Fitting a nanobody to a polyketide cyclase family protein

The site posed a problem of mixed chemistry. On this polyketide cyclase/dehydrase/lipid transport protein from Actinomycetes, a helical stretch rich in aromatic and aliphatic side chains lies beside strands and loops carrying arginines and other polar groups. A binder had to cover the greasy surface without leaving the polar groups short of partners.

The target sequence was: MITVSRTLQVAPSPSVVFAYLEDFTRTQEWDPGTVTTTRSDPPGTALGVGAHFHNVSTYRGRETQLDYVCTVHEQDRHLVFEGRNRTVHAADDLTLAPSATGGTVVTYRARFAFQRWVRYVEPFLRRGFEPIADETVARLTEVLDRLP

The starting nanobody, numbered sequentially and not by an antibody scheme, was: QVQLVESGGGSVQAGGSLRLSCAASGYTRNAFFMGWFRQAPGKEREGVAALYPEDGTPYYADSVKGRFTVSLDNAKNTVYLQMNSLKPEDTALYYCAALTFDDSDGENSDPKLYWGQGTQVTVSA

A model of the two together, with the target as the first chain:
């Protein structure tokens, strides 16, 4: 299992940040690799635990697809989205806490589980994910700081 | 049918050099990742050196930094490992690996990690 973790500080309050992040379709705006993220549950399904999404992403010129579900929805504090396809299980784990300055500290943990062979290549794969995580954090910070 | 074929292994005295080659076939796009791994007797397989073919960014295990160089010839779809200043502890079976798509799986299939058969490197004191 590969884990990449970043912490960012943003100006909006936890409730504003949470309202943005709970809608996983917004990954189109802040995740550099995402082409589209759309609802894949019946129309009118509420956001929260059990909300389903379809993600199309690119990496190194190739499209990949994952089906995501929200598995943790703790108002203003914690969101987890778990994605799967045939070969990977991904989890995007977002925790929110108030900052000393009235904004929000967001901790983003991306976890990836591949087949068992991944343990042989994990150090190299993690090193390859680190620059992507840096870009994602920079983009997410920019997007969140622009929220009204 | 992804195939990886290693060559260039052999025996050398400490301080010597070897160059390993891995010819890859069975996919038409750049692999996400290509690299060299090794397994000494009684030990687990470990990563040695790797690169991302799209931009050529290399990565090295700490134990080989400054001694080994990984490179890719895109025209031949061949990844190389130049091993200098070899030590007895570098003795191992060296495997090429690629994280890529098999052409037979279609354009939007998920990538898999493929391995070669390995080439032996033996470094004597």
């Amino acid at each position: 299992m590969i884990t990449v973790s970043r912490t960012l500080q943003v100006a909006p309050s936890p409730s504003v940040v949470f309202a943005y992040l709970e809608d996983f379709t917004r990954t189109q705006e802040w995740d550099p690799g995402t082409v589209t993220t759309t609802r894949s549950d019946p129309p009118g399904t509420a956001l929260g635990v059990g909300a389903h999404f379809h993600n199309v992403s690119t990496y190194r010129g190739r499209e990949t697809q994952l089906d995501y579900v929200c598995t943790v929805h703790e108002q203003d504090r914690h969101l987890v989205f778990e994605g799967r396809n045939r070969t990977v299980h991904a989890a995007d784990d977002l925790t929110l806490a108030p900052s000393a300055t009235g904004g929000t500290v967001v901790t983003y943990r991306a976890r990836f589980a591949f087949q068992r062979w991944v343990r042989y290549v994990e150090p190299f794969l993690r090193r390859g994910f680190e620059p992507i995580a840096d870009e994602t954090v920079a983009r997410l910070t920019e997007v969140l700081d622009r929220l009204p | 049918q992804v195939q990886l074929v290693e060559s260039g292994g052999g025996s050398v005295q400490a301080g010597g050099s070897l160059r390993l080659s891995c010819a890859a076939s069975g996919y038409t796009r750049n692999a996400f990742f290509m690299g060299w791994f090794r397994q000494a007797p009684g030990k687990e397989r470990e990563g040695v050196a790797a690169l991302y073919p799209e931009d050529g960014t290399p990565y090295y295990a700490d134990s080989v930094k400054g001694r080994f160089t990984v490179s890719l010839d895109n025209a031949k779809n061949t990844v190389y490992l130049q091993m200098n200043s070899l030590k007895p502890e570098d003795t191992a079976l060296y495997y090429c690996a690629a994280l890529t798509f098999d052409d037979s799986d279609g354009e939007n299939s998920d990538p898999k990690l493929y391995w070669g058969q390995g080439t032996q490197v033996t470094v004597s004191a």

All structures and binding effects here were computed, and none was measured. In the starting model, the binder's Phe33, Phe37, Leu99, Leu113 and Trp115 covered the target's Trp117, Tyr120, Val121 and Phe124. CDR2 gathered around target Arg60, while CDR3 reached Arg62 and Thr87. Each trial was made on the best design so far, the parent, and compared with it.

The first trial combined F33L in CDR1 with P111A in CDR3, and predicted binding went up sharply. Phe33 had rested on target Phe124, whereas the leucine settled against Val121. Pro111 had only grazed target Thr87, but the alanine lay against Trp117. Nearby, the binder's Ser109 gained a backbone hydrogen bond to Thr87 as Asp110 left it. Both new side chains plausibly fitted the hydrophobic surface better, though their contributions could not be separated. The pair was carried forward.

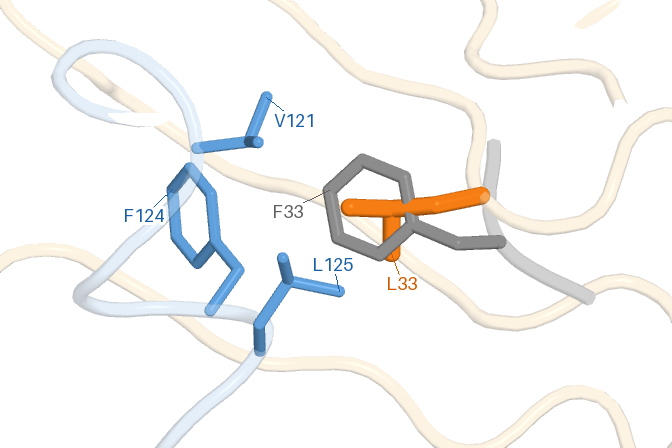
F33L beside target Val121, Phe124 and Leu125, with the old side chain gray, the new one orange and the target's residues blue. Throughout, dashed lines are the polar contacts of just the one model drawn; some don't hold up in repeat predictions, and the text doesn't count them.

With E107Y in CDR3, the modelled result was parity with the parent. The glutamate had hardly reached target Gln65, and the tyrosine packed against it. The binder's Arg29 and Ala31 also picked up backbone hydrogen bonds to target Arg62. These additions brought no clear benefit, and the parent stayed.

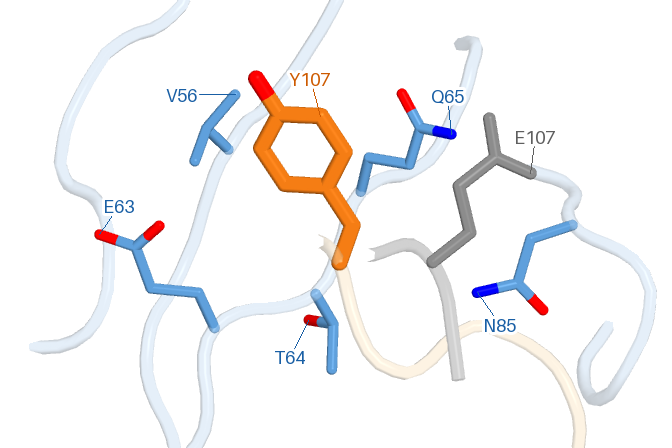
E107Y with target Val56, Glu63, Thr64, Gln65 and Asn85.

Scoring G106S, also in CDR3, suggested essentially unchanged binding. The glycine had brushed target Glu63 and Gln65, and the serine found no lasting partner. There seemed to be little at stake here in this pose, and the swap was dropped.

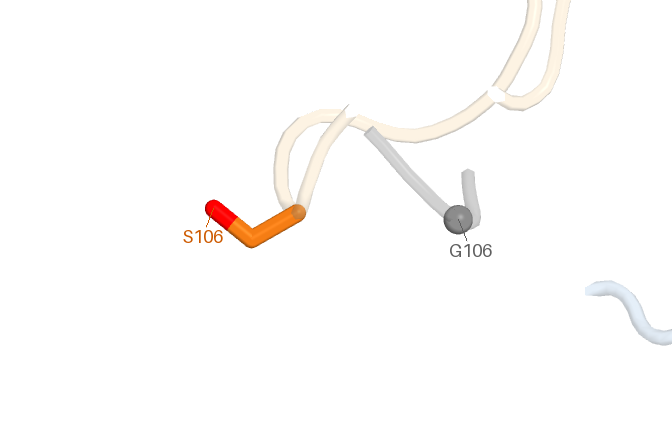
G106S, with the old binder laid onto the new pose and no target residue near enough to draw.

The E54Y swap in CDR2 boosted predicted affinity. Glu54 had formed a salt bridge with target Arg60; the tyrosine gave that up but lay across both Arg60 and Gly61. An aromatic ring can cover an arginine and its neighboring backbone, which may be worth more than an exposed ion pair. The binder's Tyr59 also reached target Gly128, and its Asn108 hydrogen-bonded to Arg62. This became the parent.

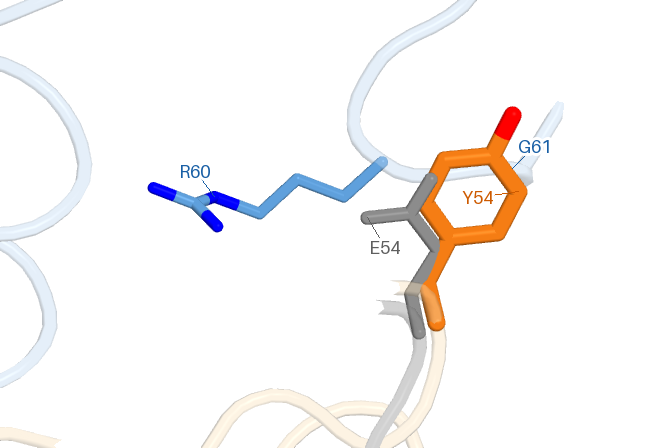
E54Y with target Arg60 and Gly61.

Together, Y52N in CDR2 and N108D in CDR3 were computed to be highly unfavorable for binding. The complex could no longer be placed reliably, so there were no new contacts to interpret. In the parent, Tyr52 had touched target Arg60 and Gly128 and hydrogen-bonded to the backbone of Phe124, while Asn108 had hydrogen-bonded to Arg62, Glu63 and Thr87. Either change could have done the damage, and neither was kept.

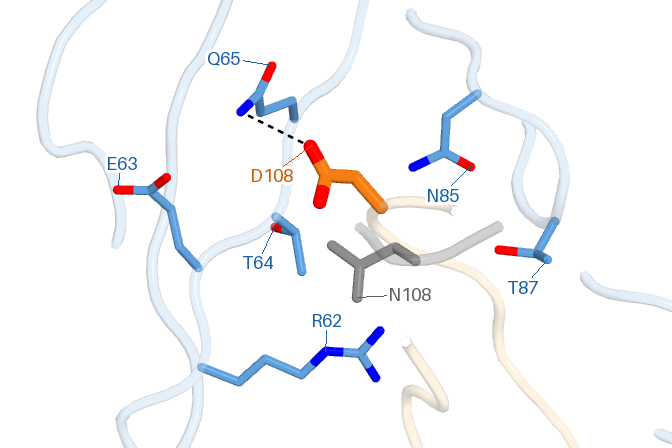
N108D with target Arg62, Glu63, Thr64, Gln65, Asn85 and Thr87.

Given A31I in CDR1, the binder was expected to bind about as well as before. Ala31 had no regular partner, and the isoleucine engaged target Arg62 through a backbone hydrogen bond, as did the binder's Arg29 and Asn30. Meanwhile, Asp103 and Asn108 in CDR3 lost their links to that arginine. It looked like an exchange of partners with no net gain, and the parent stood.

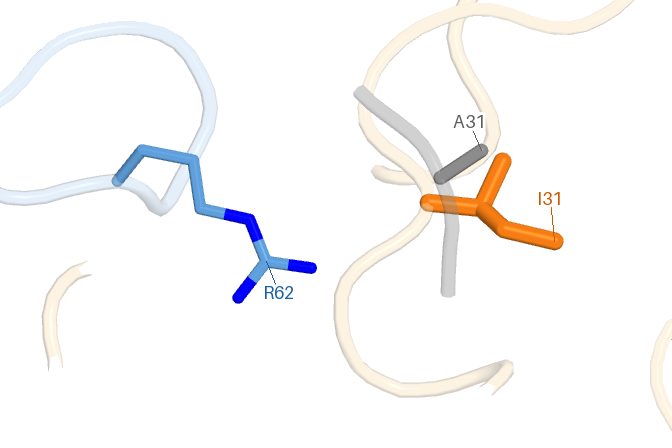
A31I with target Arg62.

Predicted binding rose with N30G in CDR1 and T100V in CDR3. Neither position held a steady contact with the target before or after, and the binder's Asn108 actually lost hydrogen bonds to target Arg62 and Thr87. The contacts therefore did not explain the gain, although an effect on loop shape was possible. Both swaps entered the parent, their separate effects unknown.

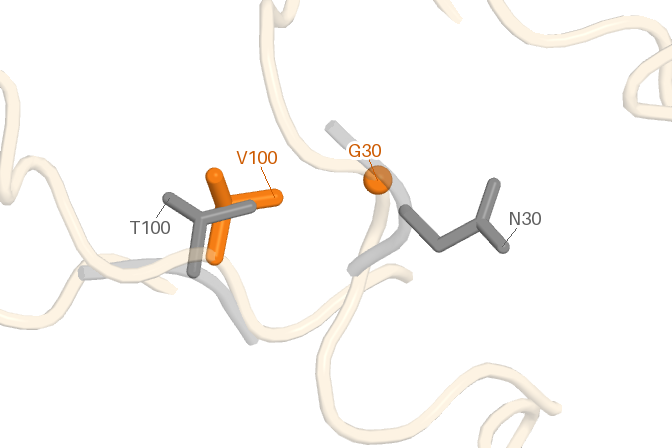
N30G and T100V, with no target residue near enough to draw.

For A111L with L113M, both in CDR3, the computed result was a loss relative to the parent. Leu111 stayed on target Trp117 and reached Thr87, but its backbone hydrogen bond moved from the tryptophan to the threonine. Met113 retained Trp117 and Val121 while losing Tyr120. The binder's Lys65 also came near target Arg127, bringing like charges together. Any of these could have contributed, and the pair was discarded.

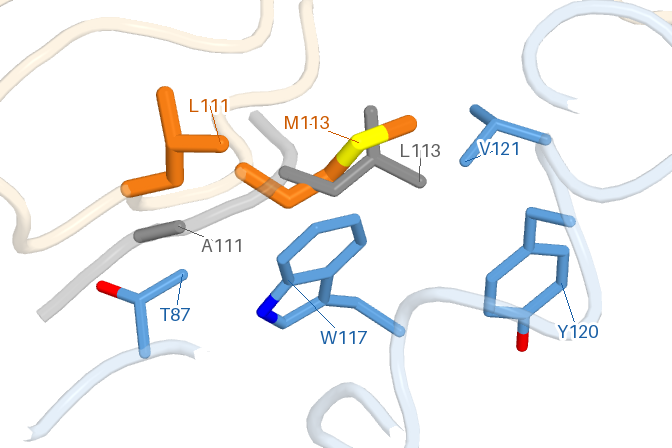
L113M and A111L with target Thr87, Trp117, Tyr120 and Val121.

Scoring L113I alone suggested poorer binding. Leucine had spanned target Trp117, Tyr120 and Val121, whereas isoleucine touched only Trp117. The two are similarly hydrophobic, so shape was the likely cause: isoleucine branches closer to the backbone and apparently could not fill the same space. Leu113 stayed.

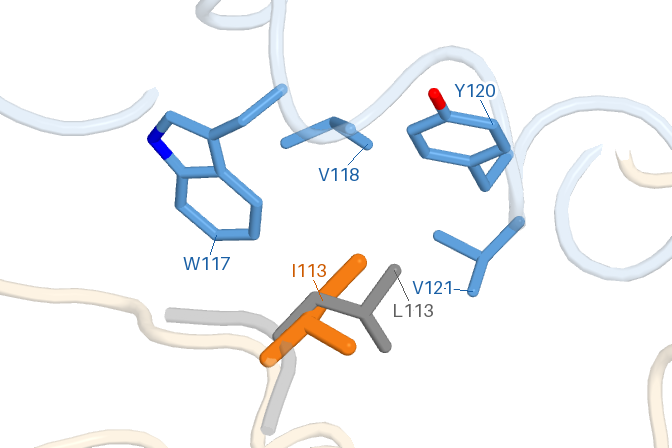
L113I with target Trp117, Val118, Tyr120 and Val121.

The Y54D swap compromised predicted affinity. Aspartate formed a salt bridge with target Arg60 but surrendered the tyrosine's contact with Gly61. The binder's Tyr59 also lost a hydrogen bond to Arg60, and its Asp103 lost a salt bridge to Arg62, while CDR1 gained backbone bonds nearby. Charge pairing seemed a poor substitute for the ring's coverage, and the swap was not kept.

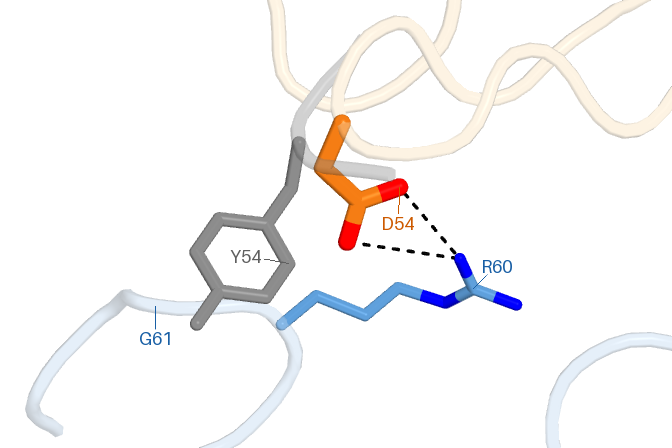
Y54D with target Arg60 and Gly61.

F101D in CDR3 was strongly unfavorable for modelled binding. Phe101 had packed against target Arg62 and Thr87. The aspartate made a salt bridge with Arg62 but no longer reached Thr87, and the binder's Asp103 lost its own bridge to that arginine. In effect, one ion pair replaced another while an aromatic surface disappeared, which probably accounted for the loss. The phenylalanine remained.

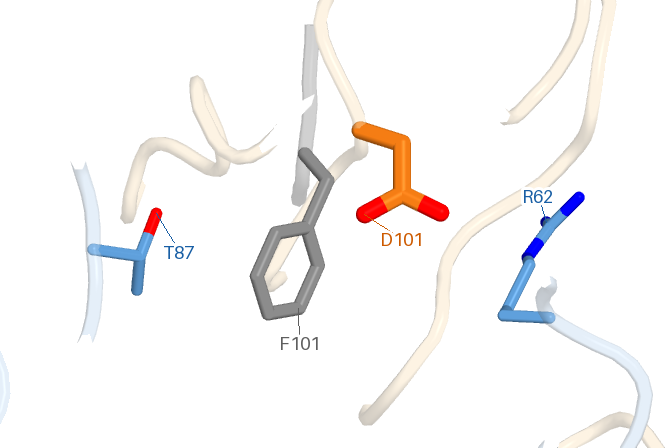
F101D with target Arg62 and Thr87.

Given Y54E, which restored the starting residue, the binder was predicted to bind worse. The glutamate touched target Arg60, this time without a salt bridge, and missed Gly61. The binder's Tyr59 also slipped off Gly128. Both acids had now fallen short of tyrosine, supporting the idea that coverage mattered more here than charge. Tyr54 stayed.

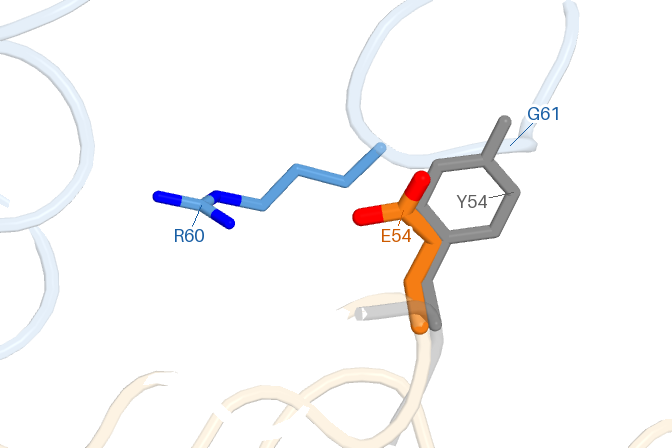
Y54E with target Arg60 and Gly61.

With L113P, predicted binding fell steeply. No dependable pose emerged to compare with the leucine's seat on target Trp117, Tyr120 and Val121. Proline has less reach and restricts the backbone, so it may have disturbed both the packing and the end of CDR3. The parent was retained.

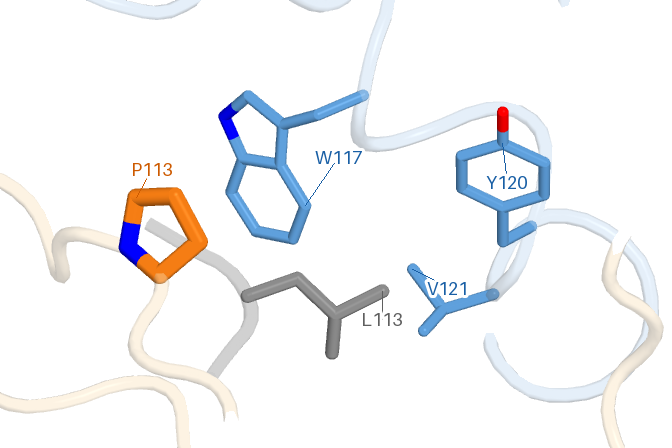
L113P with target Trp117, Tyr120 and Val121.

E107Y was tried again on the current parent, and the modelled result was a gain. Here Glu107 had formed a salt bridge with target Arg86. The tyrosine instead lay against Gln65, Asp67 and Asn85, hydrogen-bonded to Asp67, and paired its backbone with that of Arg86. The binder's Gly106 added backbone hydrogen bonds to Gln65 and Asn85, although Asp103 lost its bridge to Arg62.

The same swap had been neutral before E54Y, N30G and T100V were in place. Those changes may have let CDR3 settle along the target's strands, where a ring bearing a hydroxyl could both pack and bond. The swap was carried forward.

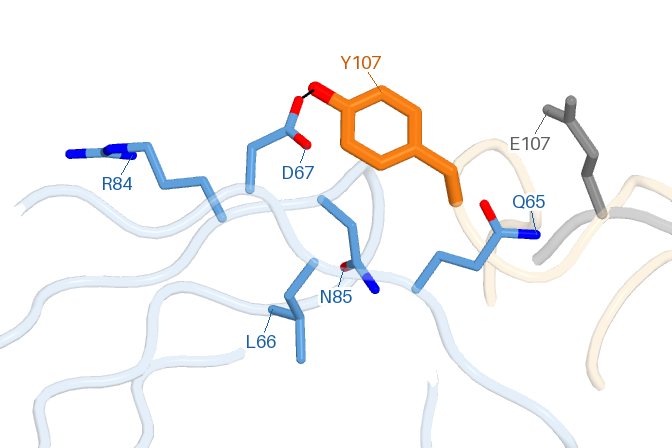
E107Y with target Gln65, Leu66, Asp67, Arg84 and Asn85, the old binder laid onto the new pose.

Scoring Y52F suggested much poorer binding. Phenylalanine kept the contacts with target Arg60 and Gly128 and added Leu125, but without a hydroxyl it lost the hydrogen bond to the Phe124 backbone. Farther away, the binder's Phe32 left Arg60, and Gly106 and Tyr107 let go of Asn85. That hydroxyl probably helped set the position of the whole binder, and it was retained.

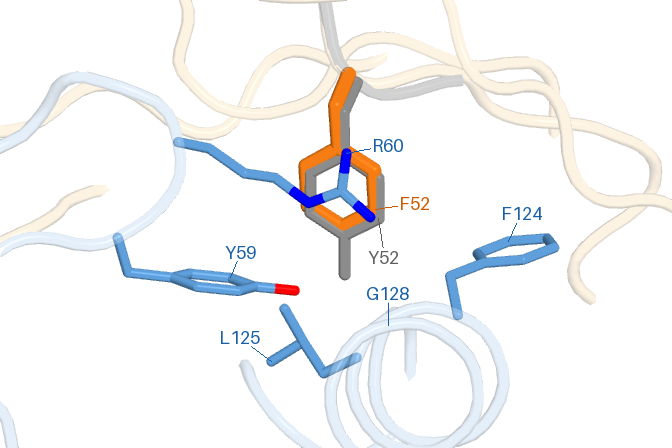
Y52F with target Tyr59, Arg60, Phe124, Leu125 and Gly128.

The S104P swap in CDR3 severely compromised predicted affinity. Neither serine nor proline made a persistent target contact, but the binder's Gly106 lost its backbone bonds to target Gln65 and Asn85, and Tyr107 no longer packed on Asp67. Proline presumably bent the loop away from the shape those contacts required. Ser104 stayed.

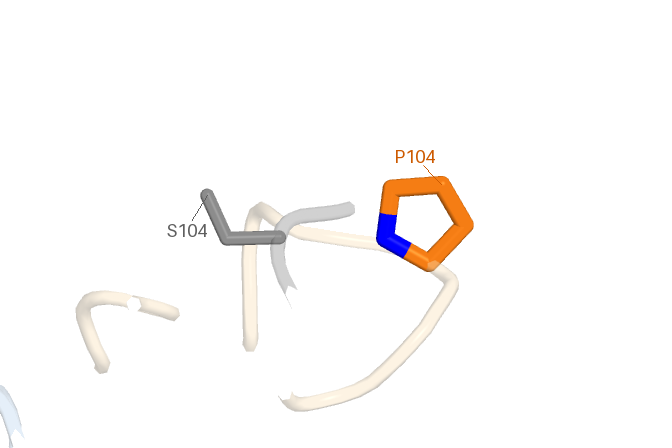
S104P, with the old binder laid onto the new pose and no target residue near enough to draw.

Y52T was computed to be very unfavorable for binding. The short threonine still touched target Arg60 but lost Gly128 and the hydrogen bond to Phe124. The binder's Gly106 and Tyr107 again shed contacts, despite new backbone bonds from Gly30 and Ala111. Neither a ring alone nor a hydroxyl on a short side chain had sufficed, suggesting that the position needed a hydroxyl at tyrosine's reach. The swap was dropped.

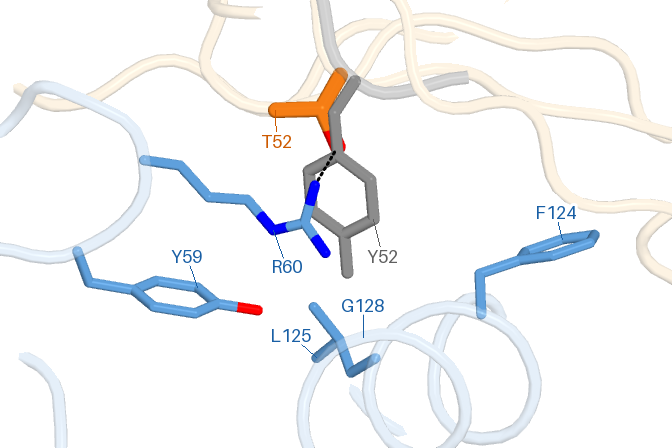
Y52T with target Tyr59, Arg60, Phe124, Leu125 and Gly128.

The best design carried N30G, F33L, E54Y, T100V, E107Y and P111A. It was predicted to bind far better than the starting nanobody, with a confidently modelled interface.

Its sequence was: QVQLVESGGGSVQAGGSLRLSCAASGYTRGAFLMGWFRQAPGKEREGVAALYPYDGTPYYADSVKGRFTVSLDNAKNTVYLQMNSLKPEDTALYYCAALVFDDSDGYNSDAKLYWGQGTQVTVSA

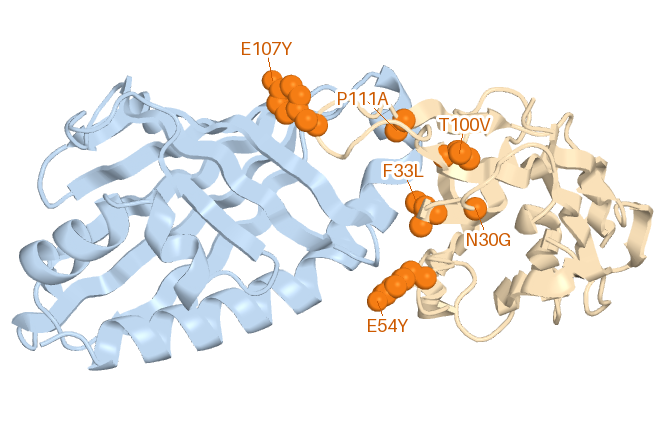
The final complex, with the target pale blue, the binder pale orange and the side chains that differ from the start shown as orange spheres.

On the target's hydrophobic stretch of Trp117, Tyr120, Val121 and Phe124, the predictions favored closely fitted nonpolar side chains. Leu113 did better than isoleucine or proline, and Leu33 and Ala111 were beneficial as a pair. The binder's Phe37, Tyr59, Leu99 and Trp115 also covered this surface but were never varied.

Around target Arg60 and Arg62, the predictions favored aromatic rings at binder positions 54 and 101, with the untested Asp55 still supplying a salt bridge. Position 52 called for tyrosine, bonded to the Phe124 backbone. Along target Gln65, Asp67 and Asn85, the models preferred Tyr107 backed by the backbone bonds of Gly106, though only in the later parent.

What the predictions argued against was trading those rings for acids merely because an arginine was near, removing or shortening the reach of the Tyr52 hydroxyl, and putting proline at 104 or 113, even where the side chain being replaced did not touch the target.